Fitting a minibinder to dephospho-CoA kinase

A surface that mixes exposed hydrocarbon, charged side chains and open backbone poses a chemical problem: a binder must cover the greasy parts while compensating any polar group that it takes out of water. The site considered here is such a surface, on dephospho-CoA kinase from a Flavobacteriales bacterium, and the binder is a helical protein of 81 residues. All structures and changes in binding are computed, with none measured at the bench.

Target sequence: MLKIGLTGGIGSGKTTVAQVFEKLGVPVFYSDLEAKTCMQSDDVLIGQLKAIFGKGIYMDGVLQKSRLANIIFNDEKALKTINNLVHPAVQKSFEKWCANQDAYYVLKEAAIIFESGSEKGLDQVICVSAPDKIRMQRVMSRDAIKESQVLERMSQQWKQSRKIELAHFHIVNDEKQLLIPQVLEVHSLLLKQSVKIA

Starting binder: KIDKKKLLNSEDGYGEFELEKIKKKIKKGEWTEEDVKLIKEIKKFAEDELENNKDLSVKEKDKLYLNIVMASHLLKIIKKQ

The two are predicted to dock like this:
């Protein structure tokens, strides 16, 4: 069973692409959703986060997302520390999830794949891209934030061109090119590769 | 009887809502021959629209393509049962 990464910069629409693959019958693991689950229910991770950032990031057992967001805002070291604690917990969850799948291939949808080095545990990677102007507009509208805040978030990720170069497949989500035919082509190639290995 | 009014309704994604309902039926093993007929009708409508309608936007084309892909997938699942 092939393990395929699906990534893209903030505002690229990688989750929309993941949902199309899911409608084709491809199992999809949503890493950002699982990270939130781990921070809420993984007692070891919770203990580590409290020890580093203070017990006040949890109230009555519930993660205080705004407090955590304020701690990591403009603090590159704090963001790196959280990612280094969360990433192994999510990876363990992904491996358990894969063991229960019966499919030619699965997708791991994640905002950071190359940045975290998690591509080493994957057979291939799909990169979803969109023009920077469209990405910025999408994030500003979605999160109700200013352009400067989006630029700050973008600066914490690799440049889109670098991800495209390293990925095995590239899907463009620019609202000018058809999305579904691109997904179908990648899906066909991945099915052929999965049968060829079996 | 197939309700063709739903096939022409762009607010329902040209039949995407009906395909999602049938997908749930297939998961439960509760699909019928009328469901198969409806899947084929939605697929044919989408194919005909993509071929004949020159005024479709990129977004509308993607919705029609999505229905073709979904319909084809559902028919393959049914054929294996």
């Amino acid at each position: 069973m092939l393990k395929i990464g699906l990534t893209g910069g903030i505002g690229s629409g990688k989750t929309t692409v993941a949902q199309v693959f899911e409608k084709l019958g491809v199992p999809v693991f949503y890493s950002d959703l699982e990270a939130k689950t781990c921070m809420q229910s993984d007692d070891v991770l919770i203990g580590q986060l409290k020890a580093i950032f203070g017990k006040g990031i949890y109230m009555d057992g519930v993660l205080q997302k705004s407090r955590l967001a304020n701690i990591i805002f403009n603090d590159e070291k704090a963001l790196k520390t959280i990612n280094n604690l969360v990433h192994p917990a999510v990876q363990k969850s992904f491996e358990k999830w894969c063991a229960n799948q019966d499919a030619y291939y699965v997708l791991k949808e994640a905002a950071i794949i190359f940045e975290s080095g998690s591509e080493k545990g994957l057979d291939q990677v799909i990169c979803v891209s969109a023009p920077d102007k469209i990405r910025m507009q999408r994030v500003m509208s979605r999160d109700a934030i200013k352009e400067s805040q989006v630029l700050e978030r973008m600066s914490q990720q690799w440049k889109q061109s670098r991800k495209i170069e390293l990925a095995h497949f590239h899907i463009v989500n620019d609202e000018k090119q058809l999305l579904i035919p691109q997904v179908l082509e990648v899906h066909s190639l991945l099915l052929k590769q999965s049968v060829k290995i079996a | 009887k197939i309700d063709k009014k739903k096939l022409l309704n762009s607010e329902d994604g040209y039949g995407e809502f009906e395909l999602e309902k049938i997908k749930k039926k297939i998961k439960k093993g509760e699909w019928t021959e009328e469901d198969v007929k409806l899947i084929k009708e939605i697929k044919k409508f989408a194919e005909d629209e993509l071929e004949n309608n020159k005024d479709l936007s990129v977004k509308e084309k993607d919705k029609l393509y999505l229905n073709i892909v979904m319909a084809s997938h559902l028919l393959k699942i049914i054929k294996k049962q």

On one side of the site, a target helix presents Lys23 and Leu24, followed by Gly25. On the other, a target loop carrying Lys176 and Leu178 leads into a helix with Leu179, Ile180, Pro181 and Leu184. The binder lays helix 4 across both, while helix 2 offers acidic side chains to target Lys23. From here on, residues belong to the binder unless marked as the target's. Each round starts from the best design so far and is judged against it.

Round 1 makes Glu16His/Glu20Phe/Asp62Asn, and predicted affinity falls sharply. Both helix 2 glutamates originally form salt bridges with target Lys23, while Asp62 on helix 4 hydrogen bonds to the backbone of target Leu179 and Ile180. The variant has no reliable placement, plausibly because it gives up negative charge on both sides of the site.

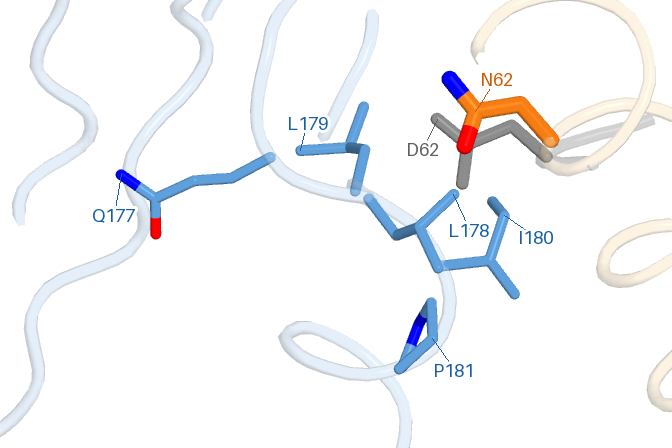
Asp62Asn is overlaid on the earlier pose near target Leu178, Leu179 and Ile180, with the old side chain gray, the new one orange and target residues blue. Only one of the repeated predictions is pictured each time, with dashes for its possible hydrogen bonds; the text goes by what most predictions agree on, which may be fewer bonds.

Round 2 tries Glu20Asp/His73Tyr/Ile77Glu, and predicted affinity rises. Asp20 keeps the salt bridge to target Lys23. On helix 4, Tyr73 loses the histidine's hydrogen bond to the backbone of target Leu24 but still lies against target Leu24 and Gly25, which its larger ring may cover better. Position 77 has no lasting contact before or after. The credit cannot be divided, and all three replacements carry forward.

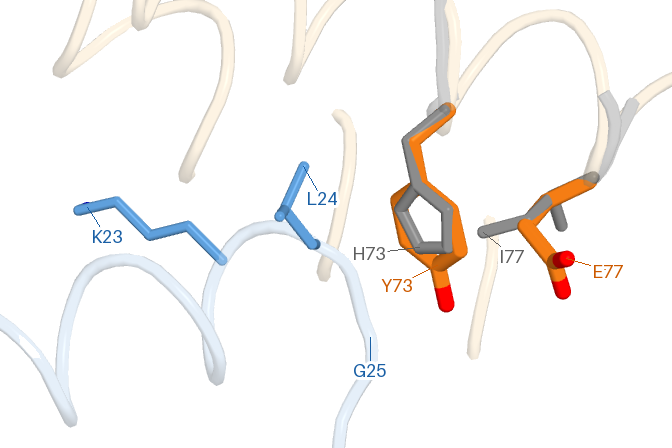
His73Tyr and Ile77Glu are shown with target Lys23, Leu24 and Gly25.

In round 3, Glu16Asp/Leu66Ile/Met70Asp is strongly disfavored by the calculation. In the middle of helix 4, Ile66 keeps the leucine's contacts with target Lys23 and Ile180, and Asp70 adds a salt bridge to that lysine, which methionine only rests against. However, the shorter Asp16 loses its own bridge, and Tyr65 leaves target Leu178. A new ion pair does not guarantee a net gain.

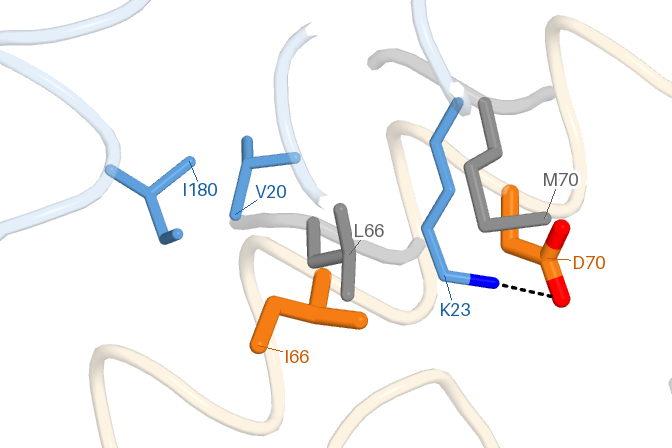
Leu66Ile and Met70Asp are shown with target Val20, Lys23 and Ile180.

Round 4 introduces Glu16Lys/Leu66Phe, and predicted affinity is much lower. No dependable complex emerges, so any explanation rests on the old contacts. Lys16 could repel target Lys23, which the glutamate attracts, and a rigid ring may not fit where Leu66 meets target Lys23 and Ile180.

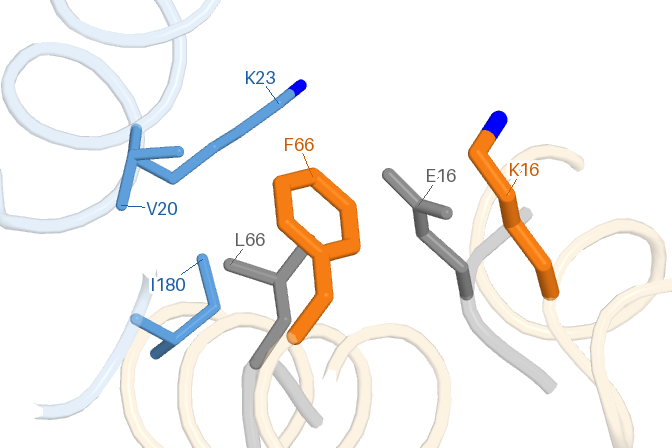
Leu66Phe and Glu16Lys appear with target Val20, Lys23 and Ile180.

With Asp20Asn/Val58Ile/Asp62Glu in round 5, predicted affinity falls steeply. The binder's position becomes uncertain, leaving it unknown whether Ile58 on helix 4 keeps the valine's contacts with target Lys176 and Leu178. Asn20 has no charge for a salt bridge, and Glu62, though still acidic, may be too long to meet the target backbone as aspartate does.

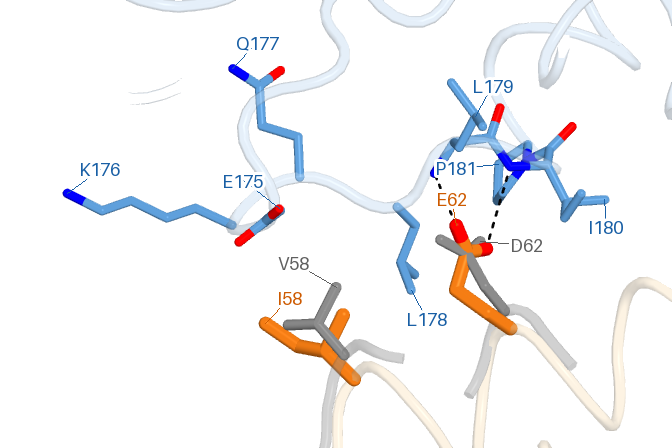
Asp62Glu and Val58Ile are drawn beside target Glu175 through Pro181.

Round 6 tests Lys61Glu/Asp62Gln/Leu66Ile, which the calculation heavily disfavors. The replacements reverse the charge of a helix 4 side chain resting on target Leu178, neutralize and lengthen Asp62, and move the branch point of Leu66. No trustworthy pose results, and disrupted hydrogen bonding to the target backbone is one possible cause.

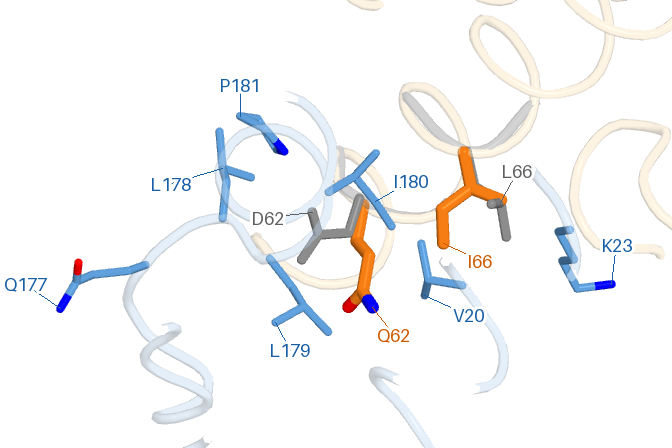
Asp62Gln and Leu66Ile are overlaid on the earlier pose, with target Lys23 and Gln177 through Pro181.

Round 7 brings Glu16Val/Tyr65Lys/Met70Ala, and predicted affinity is far lower. Tyr65 on helix 4 normally spreads over target Leu178, Ile180 and Pro181, a nonpolar patch that a flexible, charged lysine probably covers poorly. The other replacements take an acid and some bulk away from target Lys23. The variant cannot be placed with confidence.

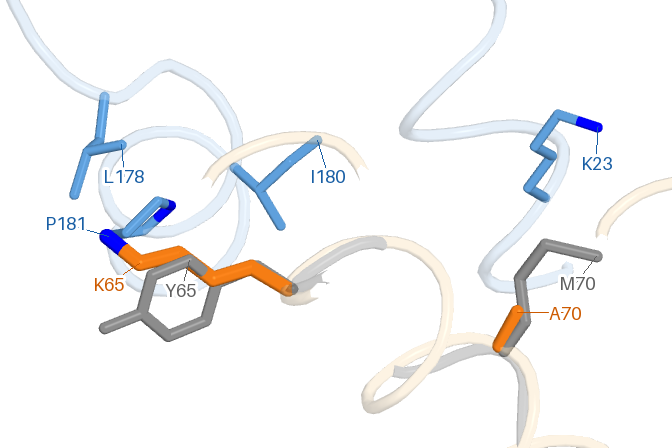
Tyr65Lys and Met70Ala are overlaid on the earlier pose, with target Lys23, Leu178, Ile180 and Pro181.

In round 8, Glu16Leu/Glu47Lys/Val58Leu gives a large fall in predicted affinity. Leu58 reaches more of the loop than valine, adding target Glu175 and Gln177, and position 47 on helix 3 has no stable contact either way. Leu16 touches target Lys23 but cannot pair with its charge, a loss that may outweigh the wider loop contact.

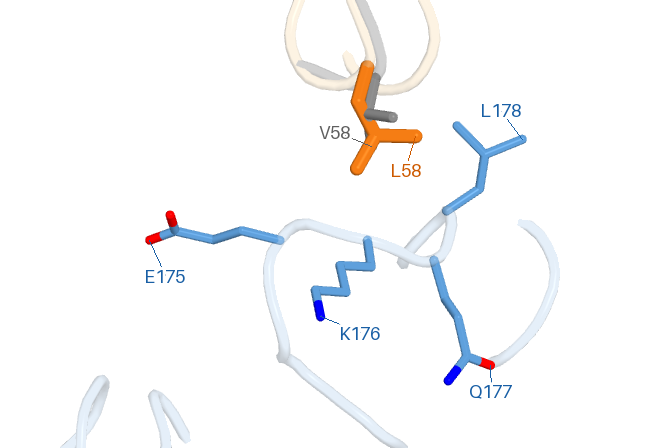
Val58Leu is shown against target Glu175, Lys176, Gln177 and Leu178.

Round 9 makes Leu66Ile/Val69Glu/Tyr73Trp, and predicted affinity falls a long way. Ile66 adds target Leu24 and Trp73 keeps the tyrosine's partners, but Met70 leaves target Lys23. On helix 4, Val69 touches target Leu24 and Leu184, whereas Glu69 retains only the latter. Holding a carboxylate against this greasy surface is probably costly.

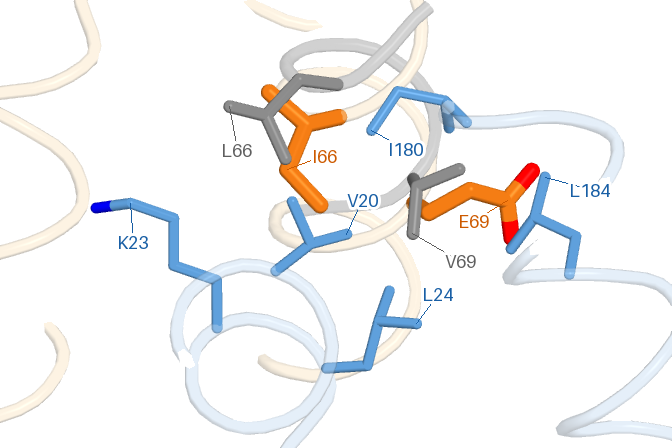
Leu66Ile and Val69Glu appear with target Lys23, Leu24, Ile180 and Leu184.

Round 10 pairs Lys23Ile/Asp62Asn, and the calculation strongly disfavors the result. In the best design so far, the binder's own Lys23, on helix 2, hydrogen bonds to the backbone of target Glu22, which an isoleucine side chain cannot do. Asn62 preserves the shape of aspartate without its charge. No clear pose survives, suggesting that shape alone may not suffice at position 62.

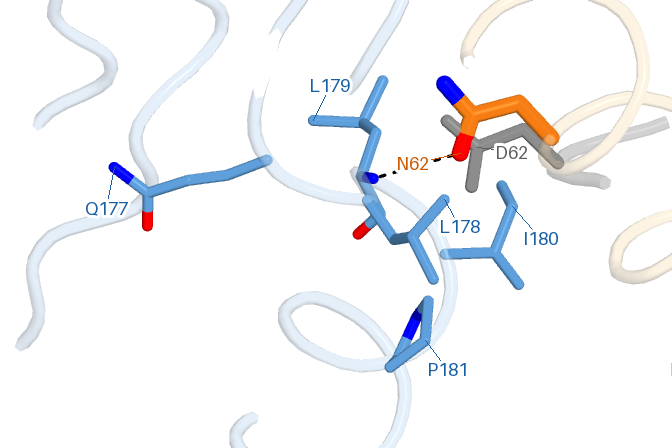
Asp62Asn is drawn with target Gln177 through Pro181.

For Glu16Leu/Val58Ile/Asp62Asn in round 11, predicted affinity is much lower. The new contacts cannot be read reliably, so the part played by Ile58 is unclear. As in round 1, acids facing both target Lys23 and the target backbone disappear, which could account for the outcome.

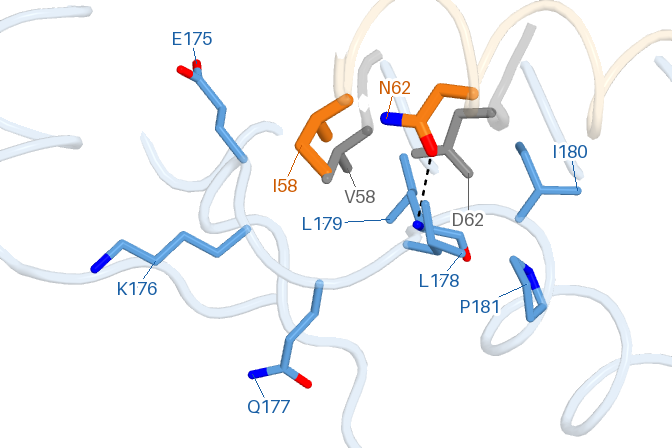
Asp62Asn and Val58Ile are shown beside target Glu175 through Pro181.

Round 12 tries Leu66Val/Tyr73Ser, and predicted affinity falls sharply. Both side chains shrink, and the binder finds no convincing position. Valine may fall short of target Lys23 and Ile180, while serine offers little to replace the ring over target Leu24 and Gly25.

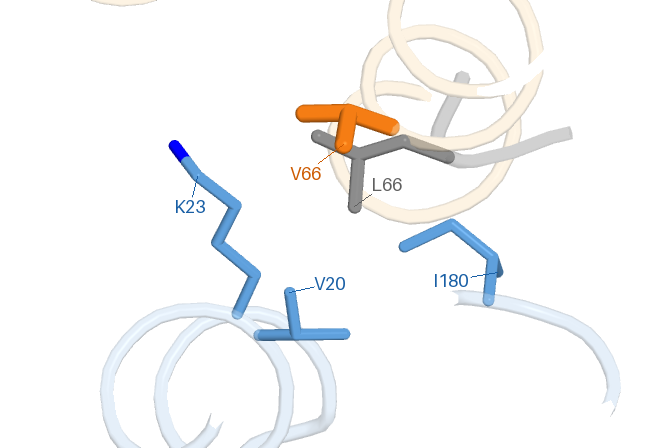
Leu66Val appears with target Val20, Lys23 and Ile180.

Round 13 introduces Lys23Asp/Val58Tyr/Met70Trp, and predicted affinity is lower. Tyr58 extends along target Glu175 through Leu178, and Trp70 still touches target Lys23. Yet Asp23 loses the hydrogen bond to target Glu22, and the unchanged Glu16 and Asp20 both lose their salt bridges. The cost of a set of replacements can apparently arise at other positions.

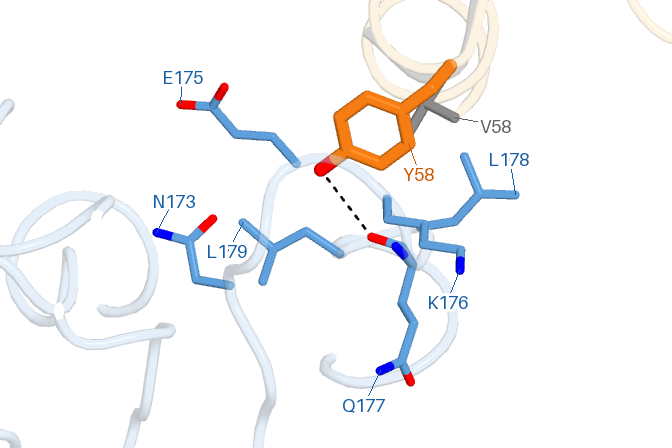
Val58Tyr is shown with target Asn173 and Glu175 through Leu179.

In round 14, Val58Pro/Tyr73Trp is disfavored by the calculation by a wide margin. Pro58 keeps target Lys176 but lets go of target Leu178. Trp73 still covers target Leu24 and Gly25, but the Glu16 salt bridge and the hydrogen bond from binder Lys23 both vanish, perhaps because the binder sits differently.

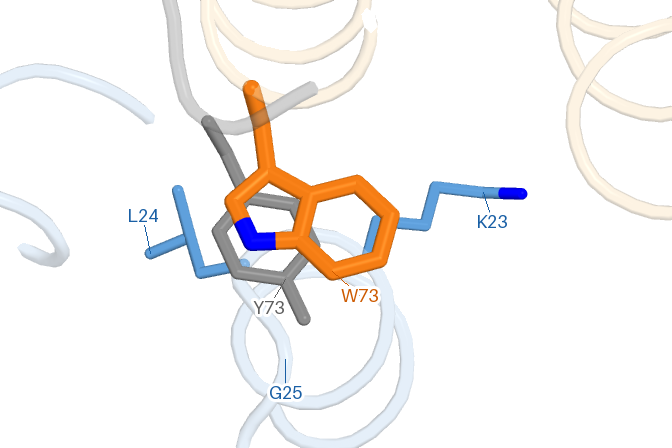
Tyr73Trp is drawn with target Lys23, Leu24 and Gly25.

Round 15 applies Lys23His/Met70Val, still to the round 2 design, and predicted affinity is higher. His23 gives up the backbone hydrogen bond and only grazes target Glu22, Lys23 and Gly25, while the smaller Val70 stays against target Lys23. These contacts do not explain the gain, although removing a positive charge near the target's lysine might help. Both replacements are kept.

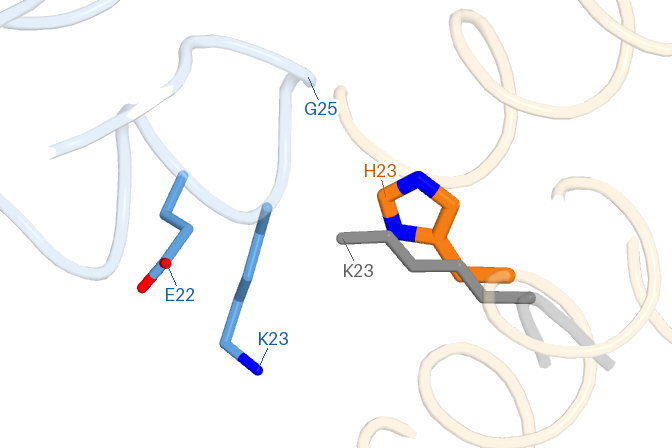
Binder Lys23His is shown with target Glu22, Lys23 and Gly25.

Round 16 tests Val58Ile/Asn67Ala/Val69Ala, which is favored by the calculation. Ile58 holds target Leu178 but no longer target Lys176. Val69 by now touches target Leu24, Ile180 and Leu184, and Ala69 keeps only the last. Position 67 makes no persistent contact in either form. Since the contacts narrow, the benefit may lie in alanine's preference for helices. All three carry forward, including Ile58, which suggests that its companions caused the falls in rounds 5 and 11.

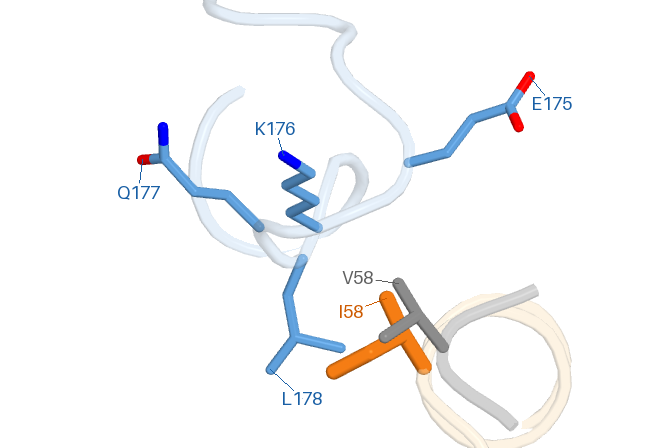
Val58Ile appears beside target Glu175, Lys176, Gln177 and Leu178.

With Asp20Leu/His23Met/Leu66Tyr in round 17, predicted affinity is far lower. Leu20 cannot form the salt bridge to target Lys23, and Tyr66 may crowd the space by target Lys23 and Ile180, as suspected for phenylalanine. With no credible pose, the effect of methionine at the lightly engaged position 23 is unknown.

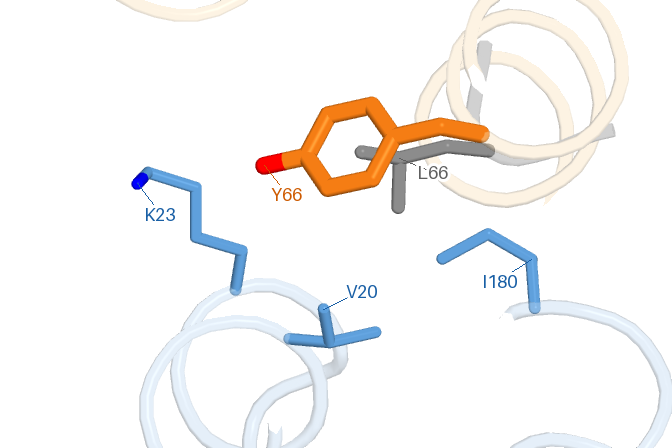
Leu66Tyr is shown with target Val20, Lys23 and Ile180.

Round 18 makes Ile58Asp/Val70Glu/Tyr73Val, and predicted affinity falls steeply. Asp58 sets a charge against nonpolar target Leu178, which Lys61 no longer touches. Glu70 leans on target Lys23, which Val70 now only brushes, but forms no salt bridge, and Val73 loses target Gly25. Poorer coverage at both ends of the site is a likely reason.

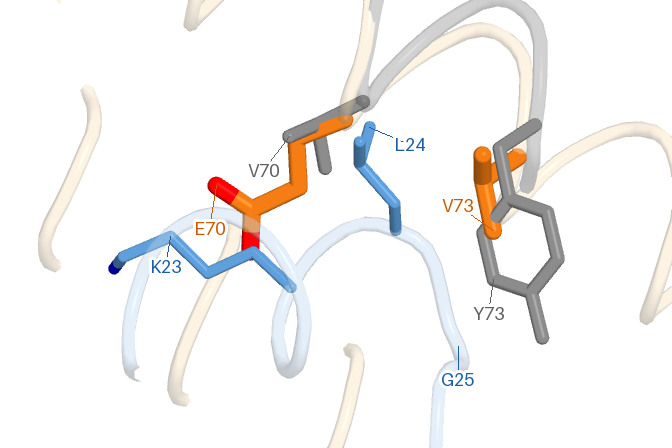
Tyr73Val and Val70Glu are drawn with target Lys23, Leu24 and Gly25.

The best design overall comes from round 16, and its predicted affinity is far higher than that of the starting binder. It carries Glu20Asp/Lys23His/Val58Ile/Asn67Ala/Val69Ala/Met70Val/His73Tyr/Ile77Glu.

Final binder: KIDKKKLLNSEDGYGEFELDKIHKKIKKGEWTEEDVKLIKEIKKFAEDELENNKDLSIKEKDKLYLAIAVASYLLKEIKKQ

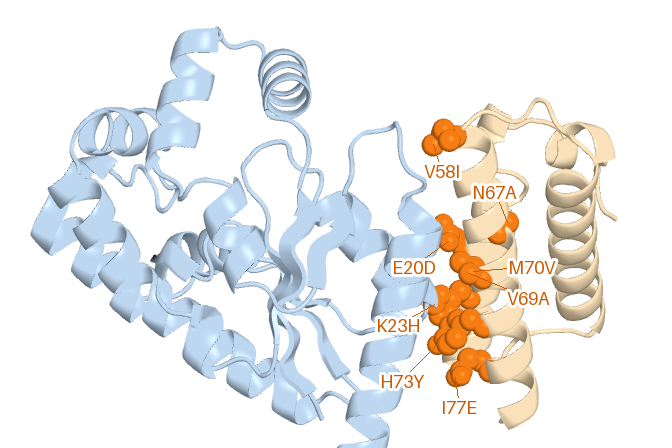
The whole final complex is shown with the target pale blue, the binder pale orange and side chains that differ from the start as orange spheres.

Because replacements always come in groups, preferences at single positions remain inferences. The predictions favor a polar anchor on each side of the site. One is Asp62, hydrogen bonded to the backbone of target Leu179 and Ile180; every variant with asparagine, glutamine or glutamate there lacks a reliable pose. The other is the acidic pair Glu16 and Asp20, which form salt bridges with target Lys23.

Around these anchors, the predictions favor nonpolar contact from side chains of suitable size: Ile58 and Lys61 on target Leu178, Tyr65 across target Leu178, Ile180 and Pro181, Leu66 against target Lys23 and Ile180, and Tyr73 over target Leu24 and Gly25. Small nonpolar residues suffice at positions 69 and 70. The predictions disfavor designs that neutralize an anchor, shorten Glu16, reshape Leu66, replace either of these tyrosines, or put acids at positions 58, 69 or 70, even when those designs gain a new contact.